Client: The target is tRNA(adenine(34)) deaminase from Hexamita inflata: MNHEKFMKIALQQAQLALDNQQVPISCVIVRDGEVIAQGYNLTSKSPIHHAELVAMNNIDTTIPFDLYVTVEPCIMCASALMQTNVNCIYYGASNSKFGGCGGVVTIVPEEPWKQLKLEGGIMENEAIELLKQFFERPNEKKAKM

The starting minibinder is: SEKEERLKYFKKLGEKVAKDNPELKQHFIFAIFFVLYLPENGLKETIKIPDEFAEKNGIDFDF

Folding the sequences together gives this model.
């Protein structure tokens, strides 16, 4: 399937978050070619409410799924994802500060997790542009990714 | 056990790469939190009790 299709949907959600002065990081969960859950970063409520965890909150993670996120999962989210039946993780921009899928470290799937596939750089420039717009705003210096 | 191996992995990795970076160290603490809680409590319950986890384990979750 075309990875850009689902990443575009995630980027549209991230754009809505930006328009509402929220961190523009968003996630969609795909099963059988359909989006079954979405989430965006809610770190204003809790530091663990990253887009990936918000999206996974209302699905059965024991059933395989693919995850599309506009920014590379952080170490925390990578830890959580490695304990689900996620099949593929697709991400846009790299996360050099906290990334757990290549940015800082790669949380390597142990032998039980080897079926996991990781692919970054999908519509990366679009994801970076949203982040730039958010962090270059005068009042967003305190926002966290 | 896999749980013990995951805990050892994240503790060792955090000590190696995050010793002087409080924000990065906090991400490893959250990673450990999910190793301890997610298999037994599910994601919804885990998300709802981060403050209680921090107090029980002497961990600072505030940024």

Consultant: All structures and binding outcomes here are computational predictions, and none has been measured.

Client: The first trial is Phe34→Trp in the binder's second helix. How does it fare?

Consultant: It is about level with the start, which remains the running best. Phe34 lies against target Leu53, Met76 and Ala80, its backbone hydrogen-bonded to Gln83. Tryptophan keeps that nonpolar packing, reaches Ser79 and trades the Gln83 bond for one to the Met76 backbone. The pose shifts and binder Ala31 loses its bond to target Ser79, so the gains and losses may cancel.

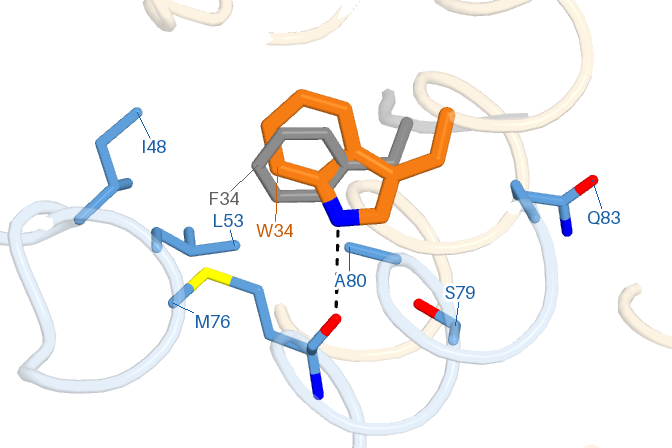
Phe34→Trp near target Leu53, Met76 and Ala80, with the old side chain gray, the new one orange and target residues blue. Each close-up shows one of several predicted models, with close polar atoms joined by dashes; the description keeps to bonds found in a majority of the models.

Client: What about Glu2→Leu, in the first helix?

Consultant: That is a predicted gain, and it becomes the running best. Neither side chain touches the target consistently. Binder Ala31 picks up target Ile75, but the contacts don't really explain the improvement.

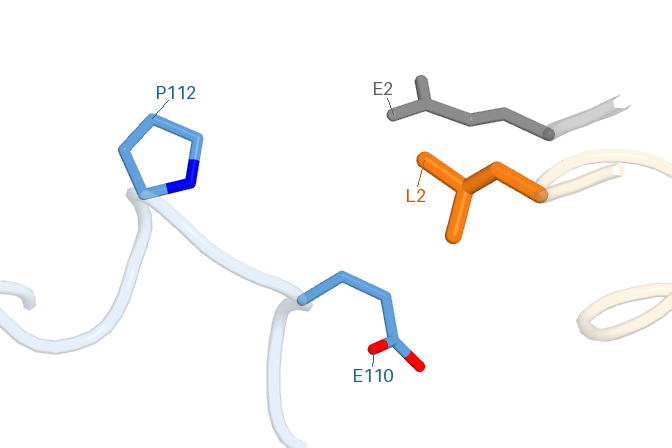
Glu2→Leu, with target Glu110 and Pro112.

Client: And Val17→Leu, further along that helix?

Consultant: The score is about the same, so valine stays. It has no stable contact in the running best, and the longer leucine only grazes target Val104 and Val105, while binder Leu13 loses Val105.

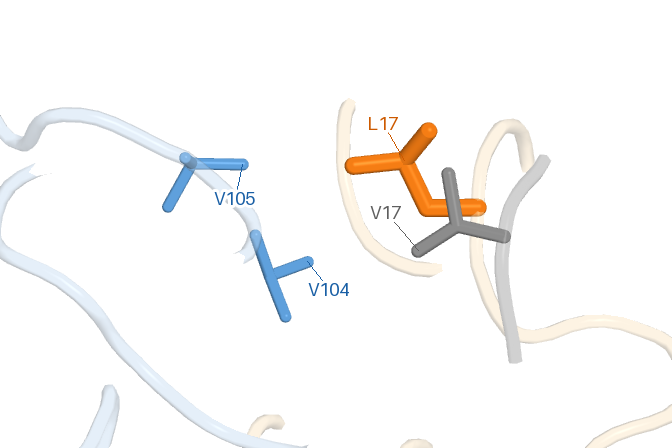
Val17→Leu beside target Val104 and Val105.

Client: What does Asp51→Met do in the third helix?

Consultant: It makes no real difference and is set aside. Aspartate rests on target Pro47, whereas methionine rests on Ile48. Elsewhere binder Leu24 and His27 gain target Ile75 as Ala31 loses it, suggesting that packing is merely redistributed.

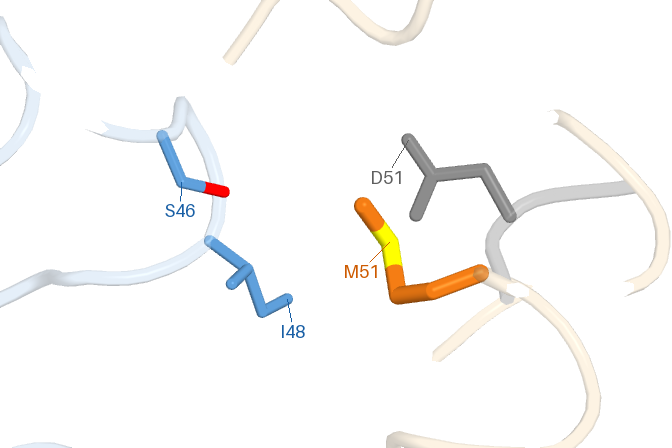
Asp51→Met near target Ser46 and Ile48, with the old binder laid onto the new pose.

Client: How about Tyr9→Val in the first helix?

Consultant: Level again, and tyrosine stays. Its ring leans on target Ile107, a contact the short valine cannot hold. That contact may be dispensable, or offset by new ones such as binder Phe28 with target Val105.

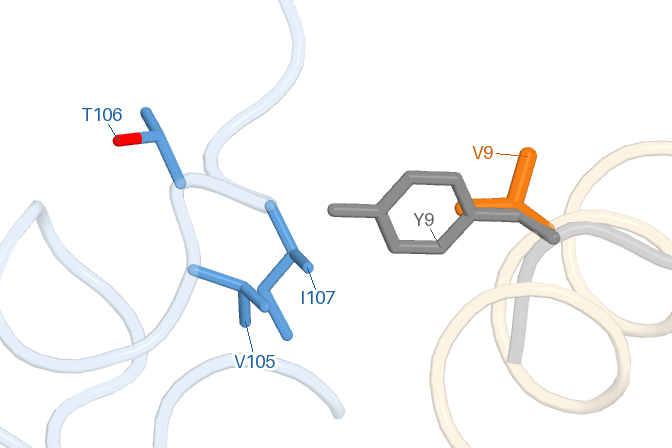
Tyr9→Val near target Val105, Thr106 and Ile107.

Client: What happens with Leu43→Asn in the third helix?

Consultant: It is inferior by the score. Leucine sits against target Met56; asparagine gives that up and hydrogen-bonds to Thr61 through its backbone. Binder Phe34 also loses its bond to target Gln83. New hydrogen bonds form nearby, but apparently don't make up for the lost nonpolar packing.

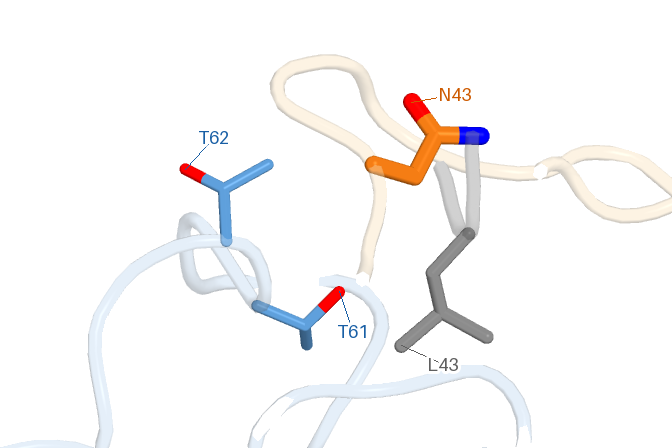
Leu43→Asn near target Thr61 and Thr62, with the old binder laid onto the new pose.

Client: And Leu38→Asp, in the second helix?

Consultant: A large predicted loss. Leucine covers target Ala80 and Gln83, while the aspartate variant yields no reliable pose to inspect. A charged carboxylate is costly to shield from water, which could explain why it suits this spot so poorly.

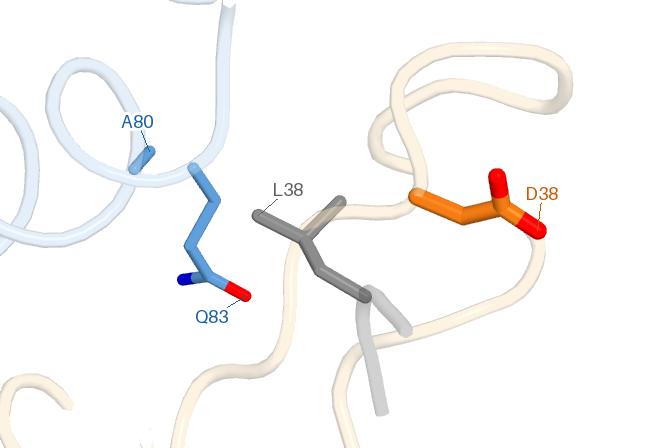
Leu38→Asp, with target Ala80 and Gln83.

Client: Does Lys44→Asn in the third helix change anything?

Consultant: The score hardly moves, so lysine is retained. It just brushes target Asn57, whereas asparagine bonds to that residue through its own backbone. An extra hydrogen bond evidently need not improve a design.

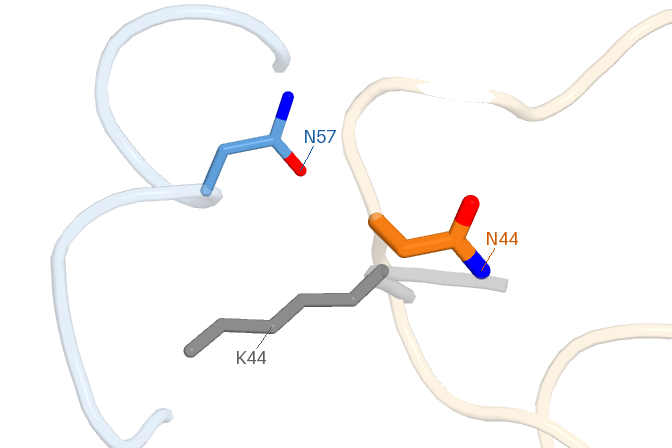
Lys44→Asn beside target Asn57.

Client: What about His27→Lys together with Phe28→Val, both in the second helix?

Consultant: The pair is far inferior by the score, and no dependable pose emerges. His27 normally meets target Cys74 and Phe98, and Phe28 meets Ile75. Replacing both rings with a flexible charged chain and a small branched one probably strips away central packing, though I can't apportion the blame.

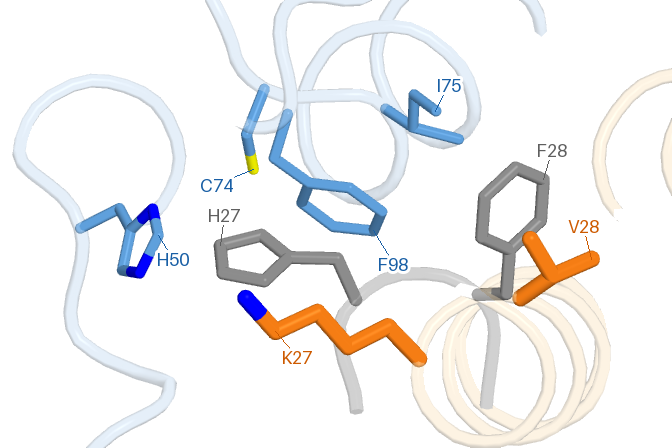
His27→Lys and Phe28→Val, with target Cys74, Ile75 and Phe98.

Client: And Phe10→Leu in the first helix with Ala31→Val in the second?

Consultant: Together they bring a large predicted loss. Phe10 spans target Ser79 and Ile107, but leucine keeps only Ile107. Ala31 touches Ile75 and bonds to Ser79 through its backbone; valine touches both without that bond, and the pose shifts. Lost aromatic surface, crowding at position 31, or both could be responsible.

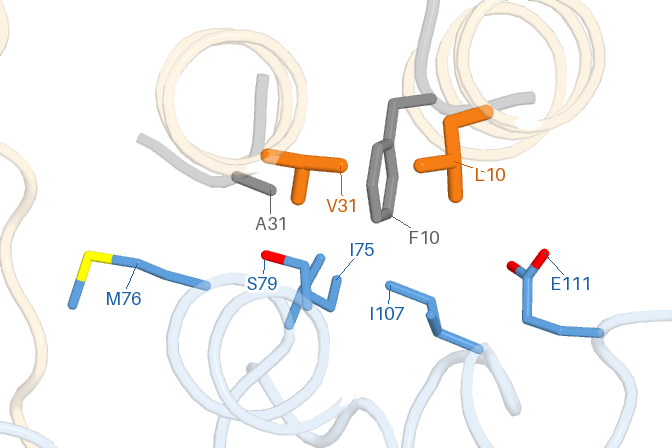
Phe10→Leu and Ala31→Val near target Ile75, Ser79 and Ile107.

Client: How does Val17→Ile compare?

Consultant: It ties with the running best and isn't kept. Like leucine, isoleucine only skims target Val104 and Val105, seemingly too lightly to improve on valine.

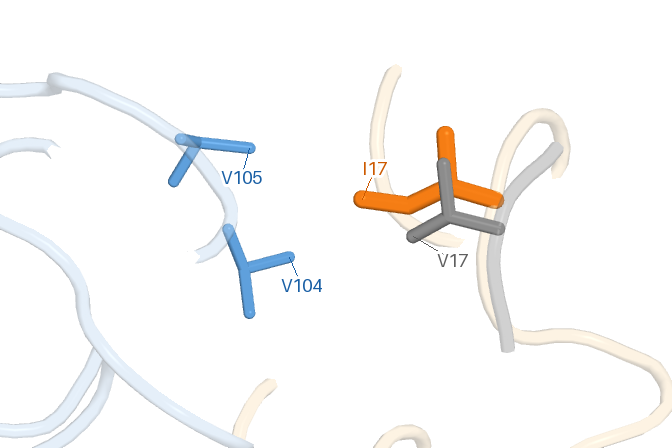
Val17→Ile beside target Val104 and Val105.

Client: What comes of Leu38→Phe?

Consultant: A predicted loss. The ring keeps leucine's contacts with target Ala80 and Gln83 and adds Thr84, yet binder Phe34 loses its backbone bond to Gln83. I infer that size and shape matter here as well as nonpolar character.

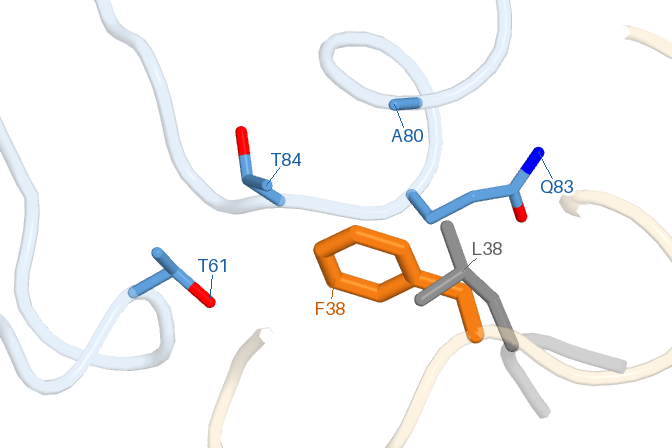
Leu38→Phe near target Ala80, Gln83 and Thr84.

Client: And Pro50→Val in the third helix?

Consultant: It is superior by the score and joins Leu2 in the running best. Proline has no consistent contact at this stage, whereas valine settles against target Ile48. Binder Asp51 gains a hydrogen bond to target His49, and binder Phe61 reaches His50. Valine offers nonpolar surface and restores the backbone NH that proline lacks, either of which may help seat this helix.

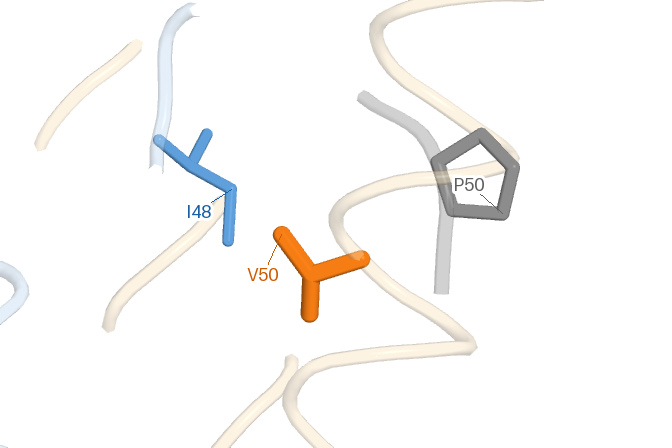
Pro50→Val beside target Ile48, with the old binder laid onto the new pose.

Client: What about Tyr9→His combined with Leu38→Ser?

Consultant: The combination is inferior by the score. In the running best, Tyr9 bonds to target Glu110 and lies against Trp113; histidine has only glancing contact with them. Serine still meets target Gln83, as leucine does, but binder Phe34's bond to it disappears. Earlier results make position 38 a suspect, without isolating it here.

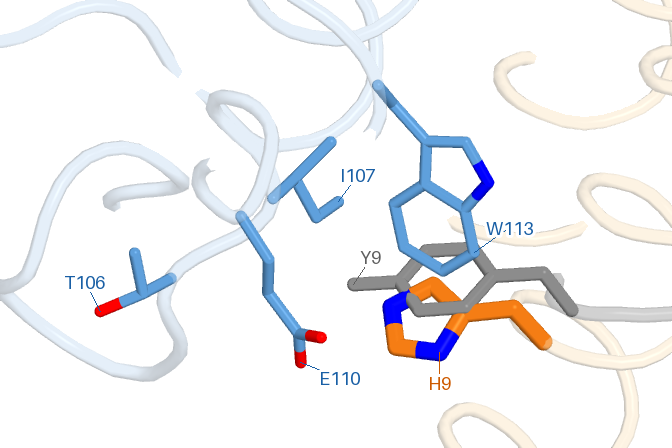
Tyr9→His near target Ile107, Glu110 and Trp113.

Client: How does Phe61→Leu, in the binder's tail, turn out?

Consultant: It gives a predicted gain and is carried forward. Phenylalanine rests on target Pro47, Ile48, His50 and Met76. Leucine keeps the packing against Ile48, His50 and Met76, while its backbone now hydrogen-bonds to His50 and the Pro47 backbone. Binder Asp51 also bonds to the target Ile48 backbone. The smaller side chain plausibly lets the main chain draw closer.

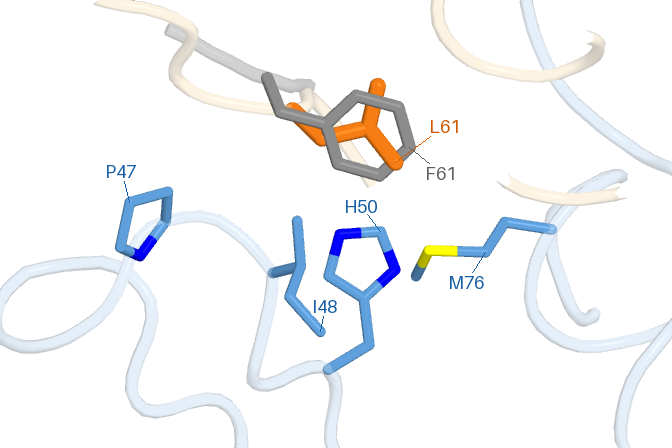
Phe61→Leu among target Pro47, Ile48, His50 and Met76.

Client: And Val17→Leu paired with Asp62→Pro in the tail?

Consultant: This pair is superior by the score, and both enter the running best. Leu17 rests on target Val105, which valine only grazes. Asp62 touches target Phe98; proline instead makes a backbone bond to target Asn41, and binder Phe63 settles against Asn95 and Phe98. Proline may stiffen the tail helpfully. Leu17 alone is neutral in an earlier design, which hints at proline, but the background differs and the credit stays uncertain.

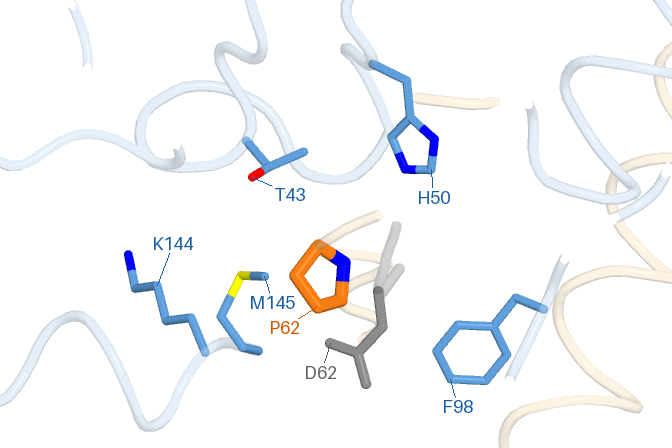
Asp62→Pro near target Thr43, His50 and Phe98.

Client: What does Ile47→His do in the third helix?

Consultant: It produces a predicted loss. Isoleucine lies against target Leu53 and Asn57. Histidine keeps Leu53 and hydrogen-bonds to Asn57 and the Ile48 backbone, but binder Asp51 loses target Ser46 and His49. The new bonds seem to come at the expense of a better arrangement nearby.

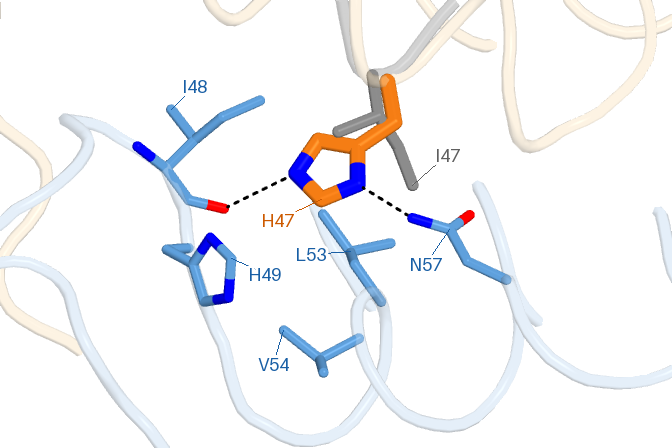
Ile47→His near target Ile48, His49, Leu53 and Asn57.

Client: And Leu38→Asn?

Consultant: By the score, it is inferior. Asparagine keeps target Gln83 but leaves Ala80, and binder Asp51 loses its bond to target His49. Since charged, neutral polar and aromatic replacements all fall short, this site appears to favor a medium-sized aliphatic side chain.

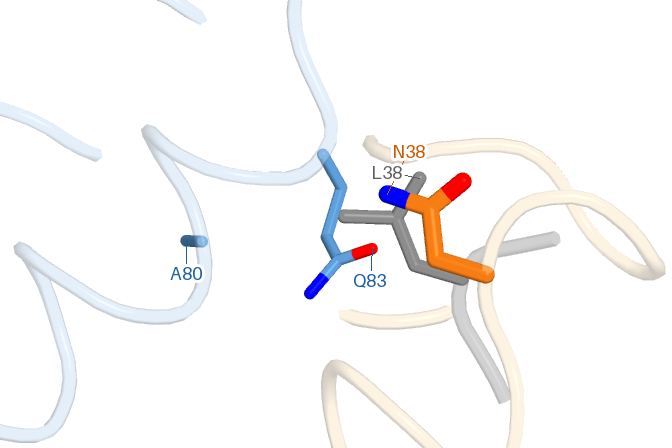
Leu38→Asn beside target Ala80 and Gln83.

Client: What about Leu61→Pro?

Consultant: That is a predicted loss, so leucine stays. Proline only rests on target Pro47, giving up the packing against Ile48 and Met76 and the backbone bonds to Pro47 and His50. Its ring restricts the main chain and leaves no NH to donate, which probably conflicts with the way this residue binds in the model.

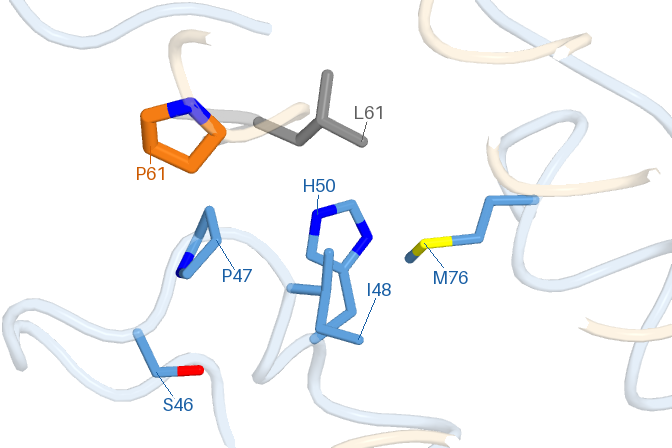
Leu61→Pro near target Pro47, Ile48, His50 and Met76.

Client: Which design comes out best overall?

Consultant: The one carrying Glu2→Leu, Val17→Leu, Pro50→Val, Phe61→Leu and Asp62→Pro. It is far superior to the start by the score, and its interface is predicted with confidence.

Its sequence is: SLKEERLKYFKKLGEKLAKDNPELKQHFIFAIFFVLYLPENGLKETIKIVDEFAEKNGIDLPF

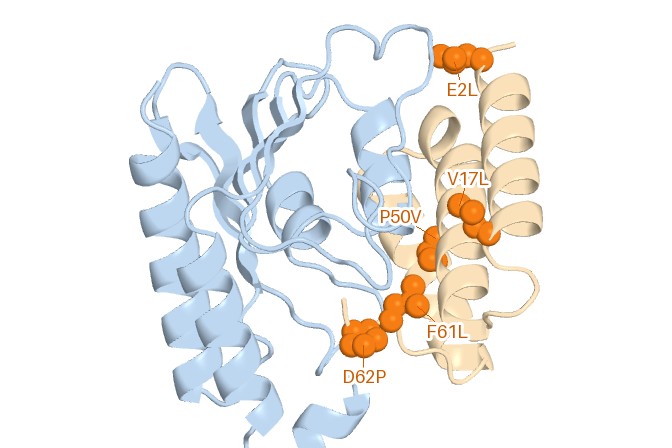
The final complex, with the target pale blue, the binder pale orange and side chains that differ from the start as orange spheres.

Client: So what does this target want from a binder?

Consultant: The predictions favor a largely nonpolar face over the target's helical stretch from Cys74 to Gln83. Binder Phe10, His27, Phe28, Phe30, Ala31, Phe34 and Leu38 cover it. Keep rings at 10, 27 and 28 and a small residue at 31, bearing in mind that the evidence comes from paired substitutions. Position 34 tolerates either phenylalanine or tryptophan, while 38 prefers leucine to everything tried.

In the third helix, they favor aliphatic side chains: binder Leu43 against target Met56, Ile47 against Leu53 and Val50 against Ile48, with binder Asp51 free to bond to target His49. In the tail, Leu61 combines packing with backbone bonds to target Pro47 and His50, and the best design follows it with Pro62 and Phe63, the latter against target Phe98. Binder positions 9, 17 and 44 look more forgiving.

Avoid charge, polarity or extra bulk at binder position 38, proline at 61, and trading the aliphatic packing at 43 or 47 for hydrogen bonds.